Interviewer: The target is Rap guanine nucleotide exchange factor 1 (epac-1) from Caenorhabditis elegans.

Target sequence: CGYSVMAGKAEKILEYVLETRIDALGDDISELDVFVEDFILTHDAFMPDNTVCNFLKSYYFRTPYRATRDSITDSCTEEVRCKRRVVQFVYVWCSLLRVNFFLNPVTNSFVEELFCHVIDDRKRLGGMEDILTRIGSIR

Starting minibinder: DPFKLLRKARQYLSEGQHDRALDVLEKALSIDPDDPYVWYFMGWVYRKMGDLEKAAEHFERAVELAPDDELYLKMLARVYEELGRKEEAEKLYERARELE

The two are predicted to dock like this:
Amino acid sequence: CGYSVMAGKAEKILEYVLETRIDALGDDISELDVFVEDFILTHDAFMPDNTVCNFLKSYYFRTPYRATRDSITDSCTEEVRCKRRVVQFVYVWCSLLRVNFFLNPVTNSFVEELFCHVIDDRKRLGGMEDILTRIGSIR
Amino acid sequence: DPFKLLRKARQYLSEGQHDRALDVLEKALSIDPDDPYVWYFMGWVYRKMGDLEKAAEHFERAVELAPDDELYLKMLARVYEELGRKEEAEKLYERARELE
């Protein structure tokens, strides 16, 4: 029905933000992006905070399919890239909402949960140091 | 409650009701007229409406109230660029880079 269709569109929009807009920022995540700003400041009406956090968690734990021997290294790199995209998005989210991000218990507890996941993943994945630094700066 | 007012303004924005969002933000300013975040948020709304002059006015107030805030400097600089004030925008971008 209508809620199901709207949720699907919202998830596709957020996926686009992560894979295109957040990636385009590269190492300079302090740059502004109007599309990301629009989403973060207006999403509440069509994608509640808990739905955004649930999608981000799902995306954080994606493990790309292994297609060939050469893609093994690419799979590990892509796994870390998914995690980086999520943490970078949350950094921008906090930056735009400031104290209002942390006064919201849903988003505040999500940052704590995400931090724990980054610490755990650092134990088994290389290339997580920049991600750990970023999530630690949010806290 | 300013937190509730900001959430209501965001809801109106997502529904395309820019004037109602501004009305709620004006109410937030009546509670604390020196809150730079509310001025910044109003500037953002005016920019989304295409009113770059009012956007600049509100971002200028936010920068006045919090002159070392990287976000407010960059928001004002971007609006100055859109208004064709490139020299003023570059000065603000330089100030923002010094804070990074």
């Amino acid at each position: 029905c209508g809620y199901s269709v709207m949720a699907g569109k919202a998830e596709k929009i957020l996926e686009y933000v992560l894979e295109t807009r957040i990636d385009a920022l590269g190492d300079d995540i302090s740059e502004l992006d109007v599309f990301v700003e629009d989403f973060i400041l207006t999403h509440d009406a069509f994608m509640p905070d808990n739905t955004v956090c649930n999608f981000l968690k799902s995306y954080y734990f994606r493990t790309p399919y292994r297609a060939t021997r050469d893609s093994i290294t690419d799979s590990c790199t892509e796994e870390v890239r998914c995690k980086r995209r999520v943490v970078q998005f949350v950094y921008v989210w906090c930056s735009l909402l400031r104290v209002n991000f942390f006064l919201n218990p849903v988003t505040n507890s999500f940052v704590e949960e995400l931090f724990c996941h980054v610490i755990d993943d650092r134990k088994r994945l290389g290339g997580m140091e920049d991600i750990l630094t970023r999530i630690g700066s949010i806290r | 409650d300013p937190f509730k007012l900001l959430r209501k303004a965001r809801q109106y924005l997502s529904e395309g009701q820019h004037d109602r969002a501004l009305d709620v933000l004006e109410k937030a300013l009546s509670i604390d007229p020196d809150d730079p975040y509310v001025w910044y948020f109003m500037g953002w709304v005016y920019r989304k409406m295409g009113d770059l002059e009012k956007a600049a006015e509100h971002f200028e107030r936010a920068v006045e109230l919090a002159p070392d805030d990287e976000l407010y400097l960059k928001m004002l600089a971007r609006v100055y660029e859109e208004l064709g004030r490139k020299e003023e925008a570059e000065k603000l971008y330089e100030r923002a880079r010094e804070l990074e």

Designer: Every structure and outcome here comes from a computed prediction, and none is measured.

Interviewer: The first trial changes the binder's Glu70 to Ser and Met75 to Phe. What happens?

Designer: Predicted affinity is about the same, so the starting design remains the current lead. Met75 rests against target Leu32, while the larger Phe also reaches target Glu37 and Leu96. Ser70 gives up a marginal contact with target Ser30.

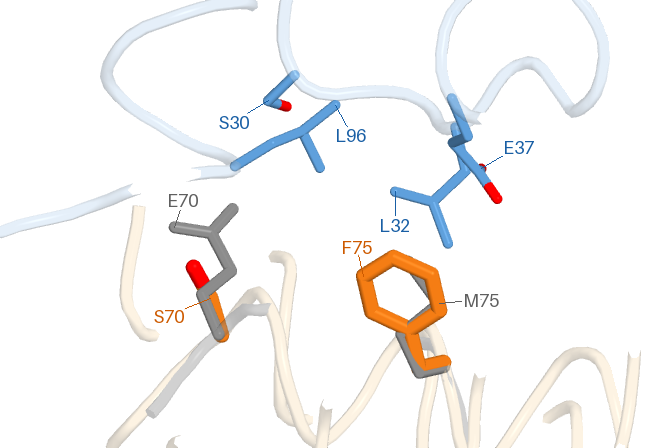
Met75 to Phe and Glu70 to Ser, with old side chains gray, new ones orange, and target Ser30, Leu32, Glu37 and Leu96 blue. In every panel, a dashed line is a polar contact in that particular model; some don't hold up in repeat predictions, and the text doesn't count them.

Interviewer: What about Met75 to Trp with Arg78 to Lys?

Designer: Predicted affinity is far lower, and neither is kept. Trp75 hydrogen-bonds to target Glu37, but Lys78 loses arginine's salt bridge to that residue and its packing against target Leu32. The shorter lysine may not reach, or the bulky indole may displace it.

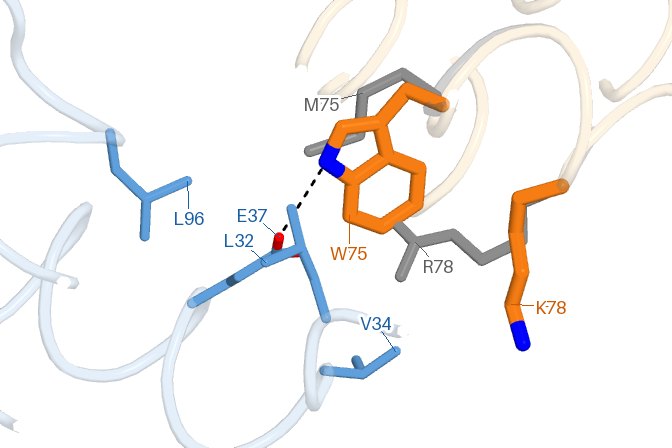
Met75 to Trp and Arg78 to Lys beside target Leu32, Val34, Glu37 and Leu96.

Interviewer: And Leu71 to Ile with Met75 to Phe?

Designer: Predicted affinity is probably lower, so the current lead stays. Phe75 again broadens its packing, but Ile71 loses target Leu96 while keeping Arg98, perhaps because it branches closer to the backbone. Binder Tyr37 also loses its hydrogen bond to the target's Leu96 backbone.

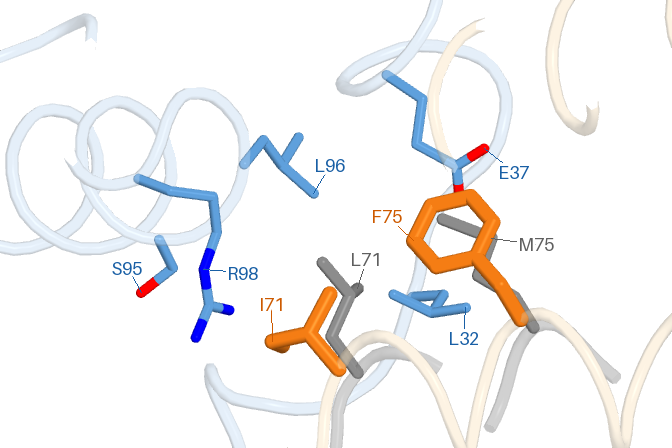
Leu71 to Ile and Met75 to Phe near target Leu32, Glu37, Leu96 and Arg98.

Interviewer: How does Lys48 to Arg with Met75 to Phe fare?

Designer: The pair is predicted to improve binding and becomes part of the current lead. Arg48 preserves the salt bridge to target Asp38, and Phe75 spans target Leu32, Glu37 and Leu96. Binder Trp44 gains packing against target Leu96 but loses its hydrogen bond to Glu37. Fuller hydrophobic coverage may explain the gain, though neither mutation is tested alone.

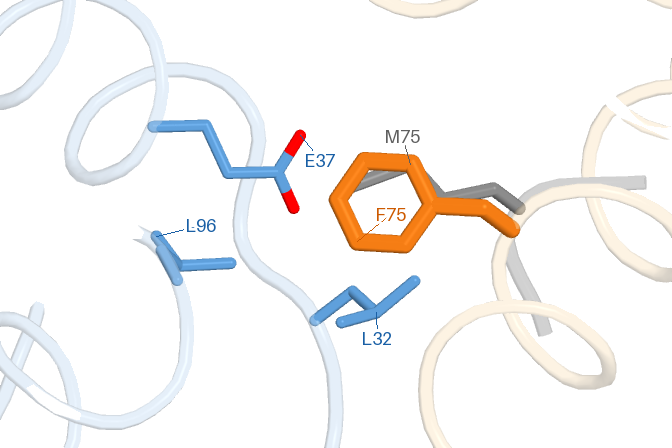
Met75 to Phe with target Leu32, Glu37 and Leu96.

Interviewer: What follows from Arg7 to Gln and Arg48 to Lys?

Designer: Predicted affinity hardly moves, and both arginines stay. Position 7 only grazes the target with either residue. Lys48 lies against target Thr42 instead of pairing with Asp38, which suggests that this salt bridge is dispensable here.

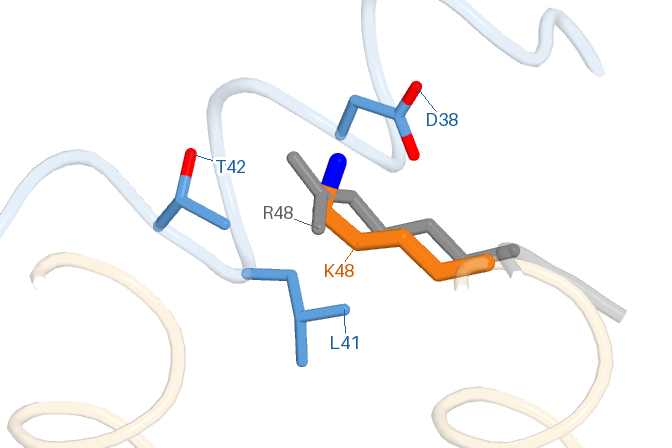
Arg48 to Lys near target Asp38, Leu41 and Thr42.

Interviewer: And Arg48 to Lys with Phe75 to Trp?

Designer: This is expected to hurt greatly and is dropped. The binder cannot be placed reliably on the target, so there are no new contacts to interpret. Both trials with Trp75 fare badly, hinting that the space Phe occupies by target Leu32 and Leu96 is too small for an indole.

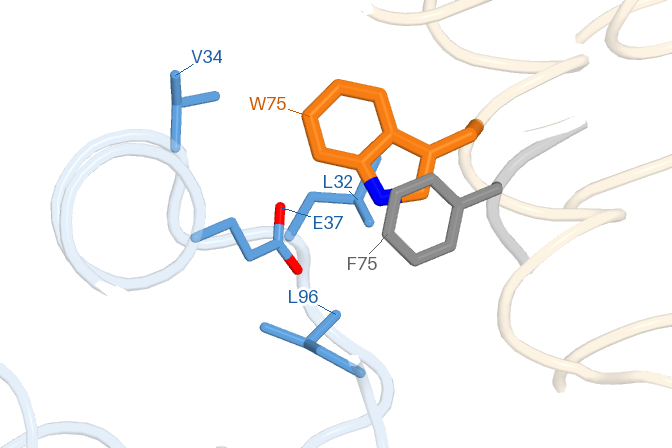
Phe75 to Trp beside target Leu32, Val34, Glu37 and Leu96.

Interviewer: What does Leu13 to Met with Arg48 to Lys do?

Designer: Predicted affinity decreases, leaving the current lead unchanged. Leu13 nestles against target Leu41, whereas Met only brushes Thr42. Lys48 keeps the bridge to target Asp38, but binder Tyr37 and Tyr40 lose hydrogen bonds to the target backbone at Leu97 and Leu96, respectively. Those losses and the looser packing may be responsible.

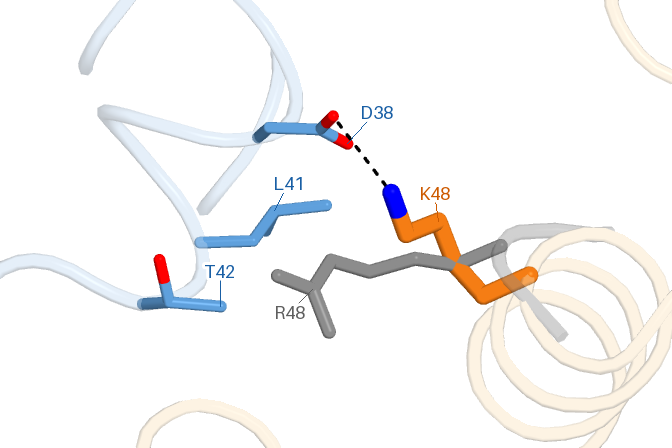
Arg48 to Lys with target Asp38, Leu41 and Thr42.

Interviewer: How about Tyr40 to Trp and Trp44 to Tyr?

Designer: Predicted affinity is slightly higher, and both carry forward. Trp40 trades a hydrogen bond to the target backbone for packing against Leu41 and Leu96. Tyr44 leaves target Leu96, stays against Glu37 and Leu41, and hydrogen-bonds to the side chain and backbone of Asp38. The swap plausibly matches the larger ring to leucines and the hydroxyl to an acidic edge.

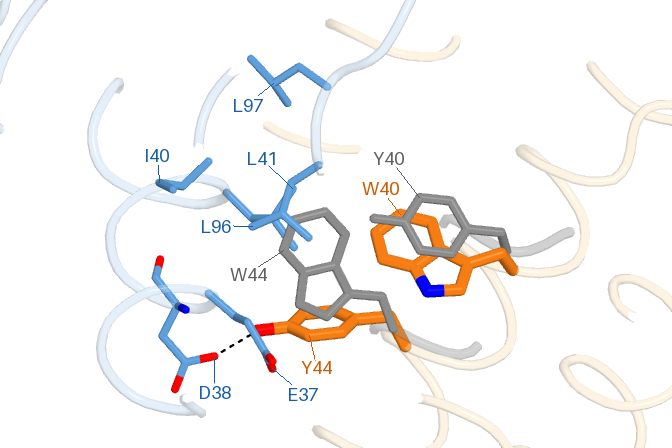
Tyr40 to Trp and Trp44 to Tyr among target Glu37, Asp38, Leu41 and Leu96.

Interviewer: What comes of Tyr37 to Phe, Asp69 to Glu and Leu71 to Val?

Designer: Together they are predicted to impair binding, so none is kept. Glu69 retains the salt bridge to target Arg98, and Val71 still touches that arginine. Phe37, lacking the hydroxyl, loses the hydrogen bond to the target's Leu96 backbone, along with packing there. That is a plausible cause, but this trial cannot separate the mutations.

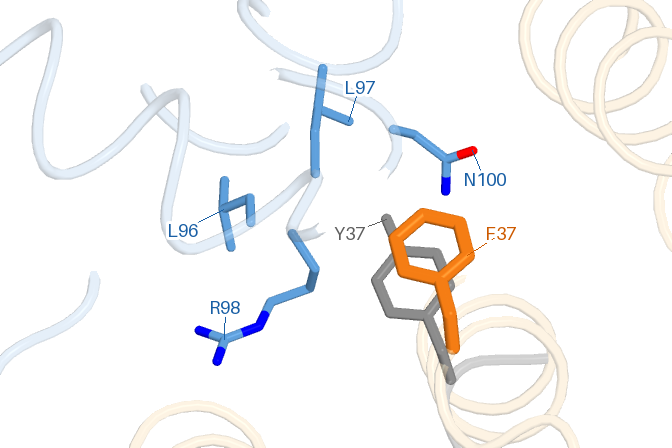
Tyr37 to Phe near target Leu96, Leu97, Arg98 and Asn100.

Interviewer: And Arg7 to Leu, Tyr44 to His and Lys74 to Phe?

Designer: Predicted affinity decreases sharply, and the current lead stands. No trustworthy arrangement of the complex emerges. In the current lead, Arg7 pairs with target Asp44 and Asp49, Tyr44 hydrogen-bonds to target Asp38, and Lys74 to target Ser30. Disturbing these polar contacts together may be too costly.

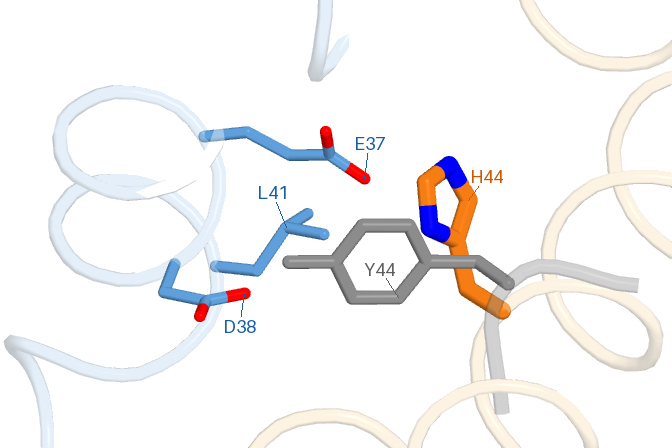
Tyr44 to His beside target Glu37, Asp38 and Leu41.

Interviewer: What about Leu6 to Trp, Ser14 to Gly, Glu94 to Arg and Glu100 to Lys?

Designer: The set is expected to help slightly and joins the current lead. Trp6 lies against target Leu97 and Asn100, where Leu only skimmed Asn100. Lys100 turns a like-charge encounter with target Asp28 into a salt bridge. Gly14 loosens contact with target Thr42, and position 94 has no lasting contact either way. The added packing or the charge match could account for the gain.

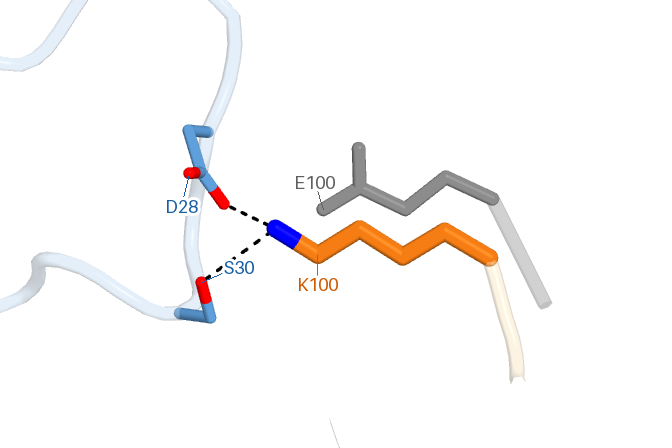
Glu100 to Lys with target Asp28 and Ser30.

Interviewer: How do Phe3 to Asn and Arg10 to His fare?

Designer: Predicted affinity is lower, so both are discarded. His10 loses a hydrogen bond to target His43 but gains others to Asp44 and the Thr42 backbone. Asn3 hydrogen-bonds to target Asn100 and still touches Leu103, but loses the ring's packing against Asn100 and Asn104. Polar groups must shed water to pair up, so the new bonds may not repay the lost packing.

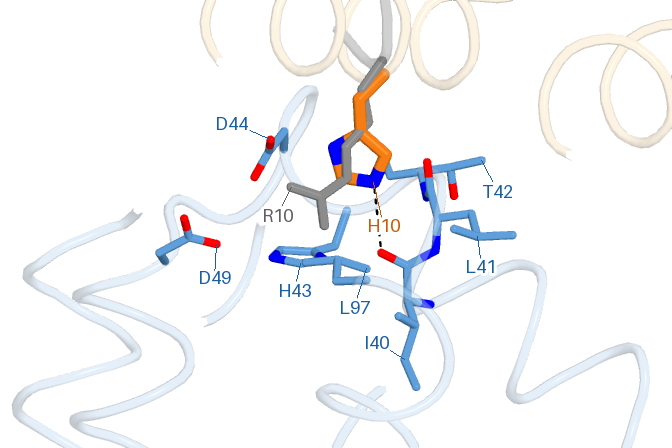
Arg10 to His among target Ile40, Leu41, Thr42, His43 and Asp44.

Interviewer: And Trp6 to His alone?

Designer: Predicted affinity increases slightly, making this the current lead. His6 gives up target Leu97 but keeps its packing against Asn100 and adds a hydrogen bond to it. Binder Arg10 settles onto target Leu97, losing hydrogen bonds to Ile40, Leu41 and His43, while binder Trp40 regains target Leu96. A smaller polar ring seems to suit the asparagine's amide.

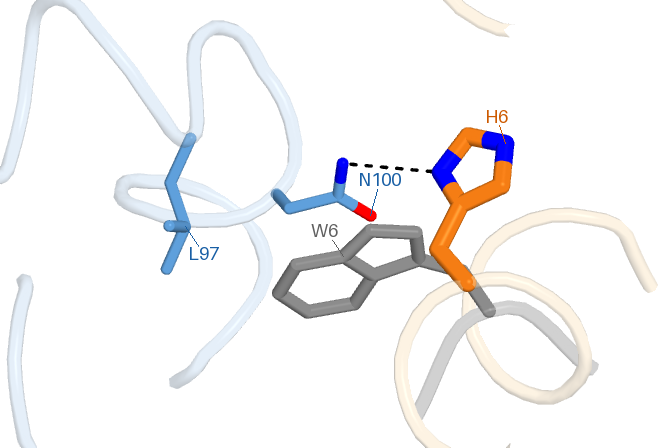
Trp6 to His beside target Leu97 and Asn100.

Interviewer: What does Asp69 to Glu do alone?

Designer: Predicted affinity is essentially unchanged, so Asp stays. Either acid forms the salt bridge with target Arg98. This suggests that the earlier loss involving Glu69 comes from Phe37 or Val71, although the surrounding sequence differs.

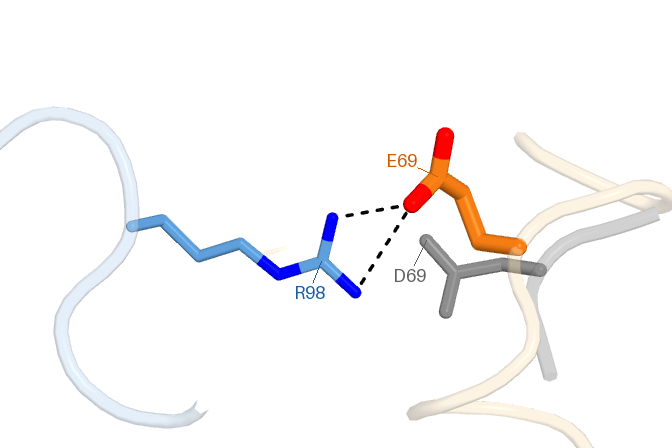
Asp69 to Glu with target Arg98.

Interviewer: Which design is best overall?

Designer: The one carrying His6, Gly14, Trp40, Tyr44, Arg48, Phe75, Arg94 and Lys100. Its predicted affinity is far higher than the starting design's, and its interface is modelled with confidence.

Final sequence: DPFKLHRKARQYLGEGQHDRALDVLEKALSIDPDDPYVWWFMGYVYRRMGDLEKAAEHFERAVELAPDDELYLKFLARVYEELGRKEEAEKLYRRARELK

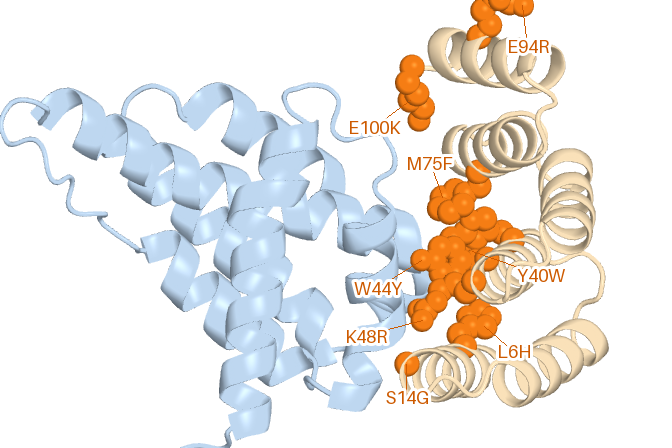
The whole final complex, with the target pale blue, the binder pale orange, and side chains that differ from the start as orange spheres.

Interviewer: What does this target want from a binder?

Designer: The predictions favor aromatic packing over target Leu32, Leu41 and Leu96, supplied by binder Trp40, Phe41, Tyr44 and Phe75, with Phe3 covering target Leu103. Around that, they favor hydrogen bonds from Tyr37 to the target's Leu96 backbone, Tyr44 to target Asp38, His6 to target Asn100, and Lys74 to target Ser30. Binder arginines 7, 10, 48 and 78 meet the target's acids, and either acid at position 69 suits target Arg98.

They lean against Trp at binder position 75, Ile or Val at 71, Met at 13, and replacing Phe3, Arg10, Tyr37 or Arg78, as well as changing Arg7, Tyr44 and Lys74 together. Each of those cautions comes from combined mutations, so the blame for any single one remains an inference.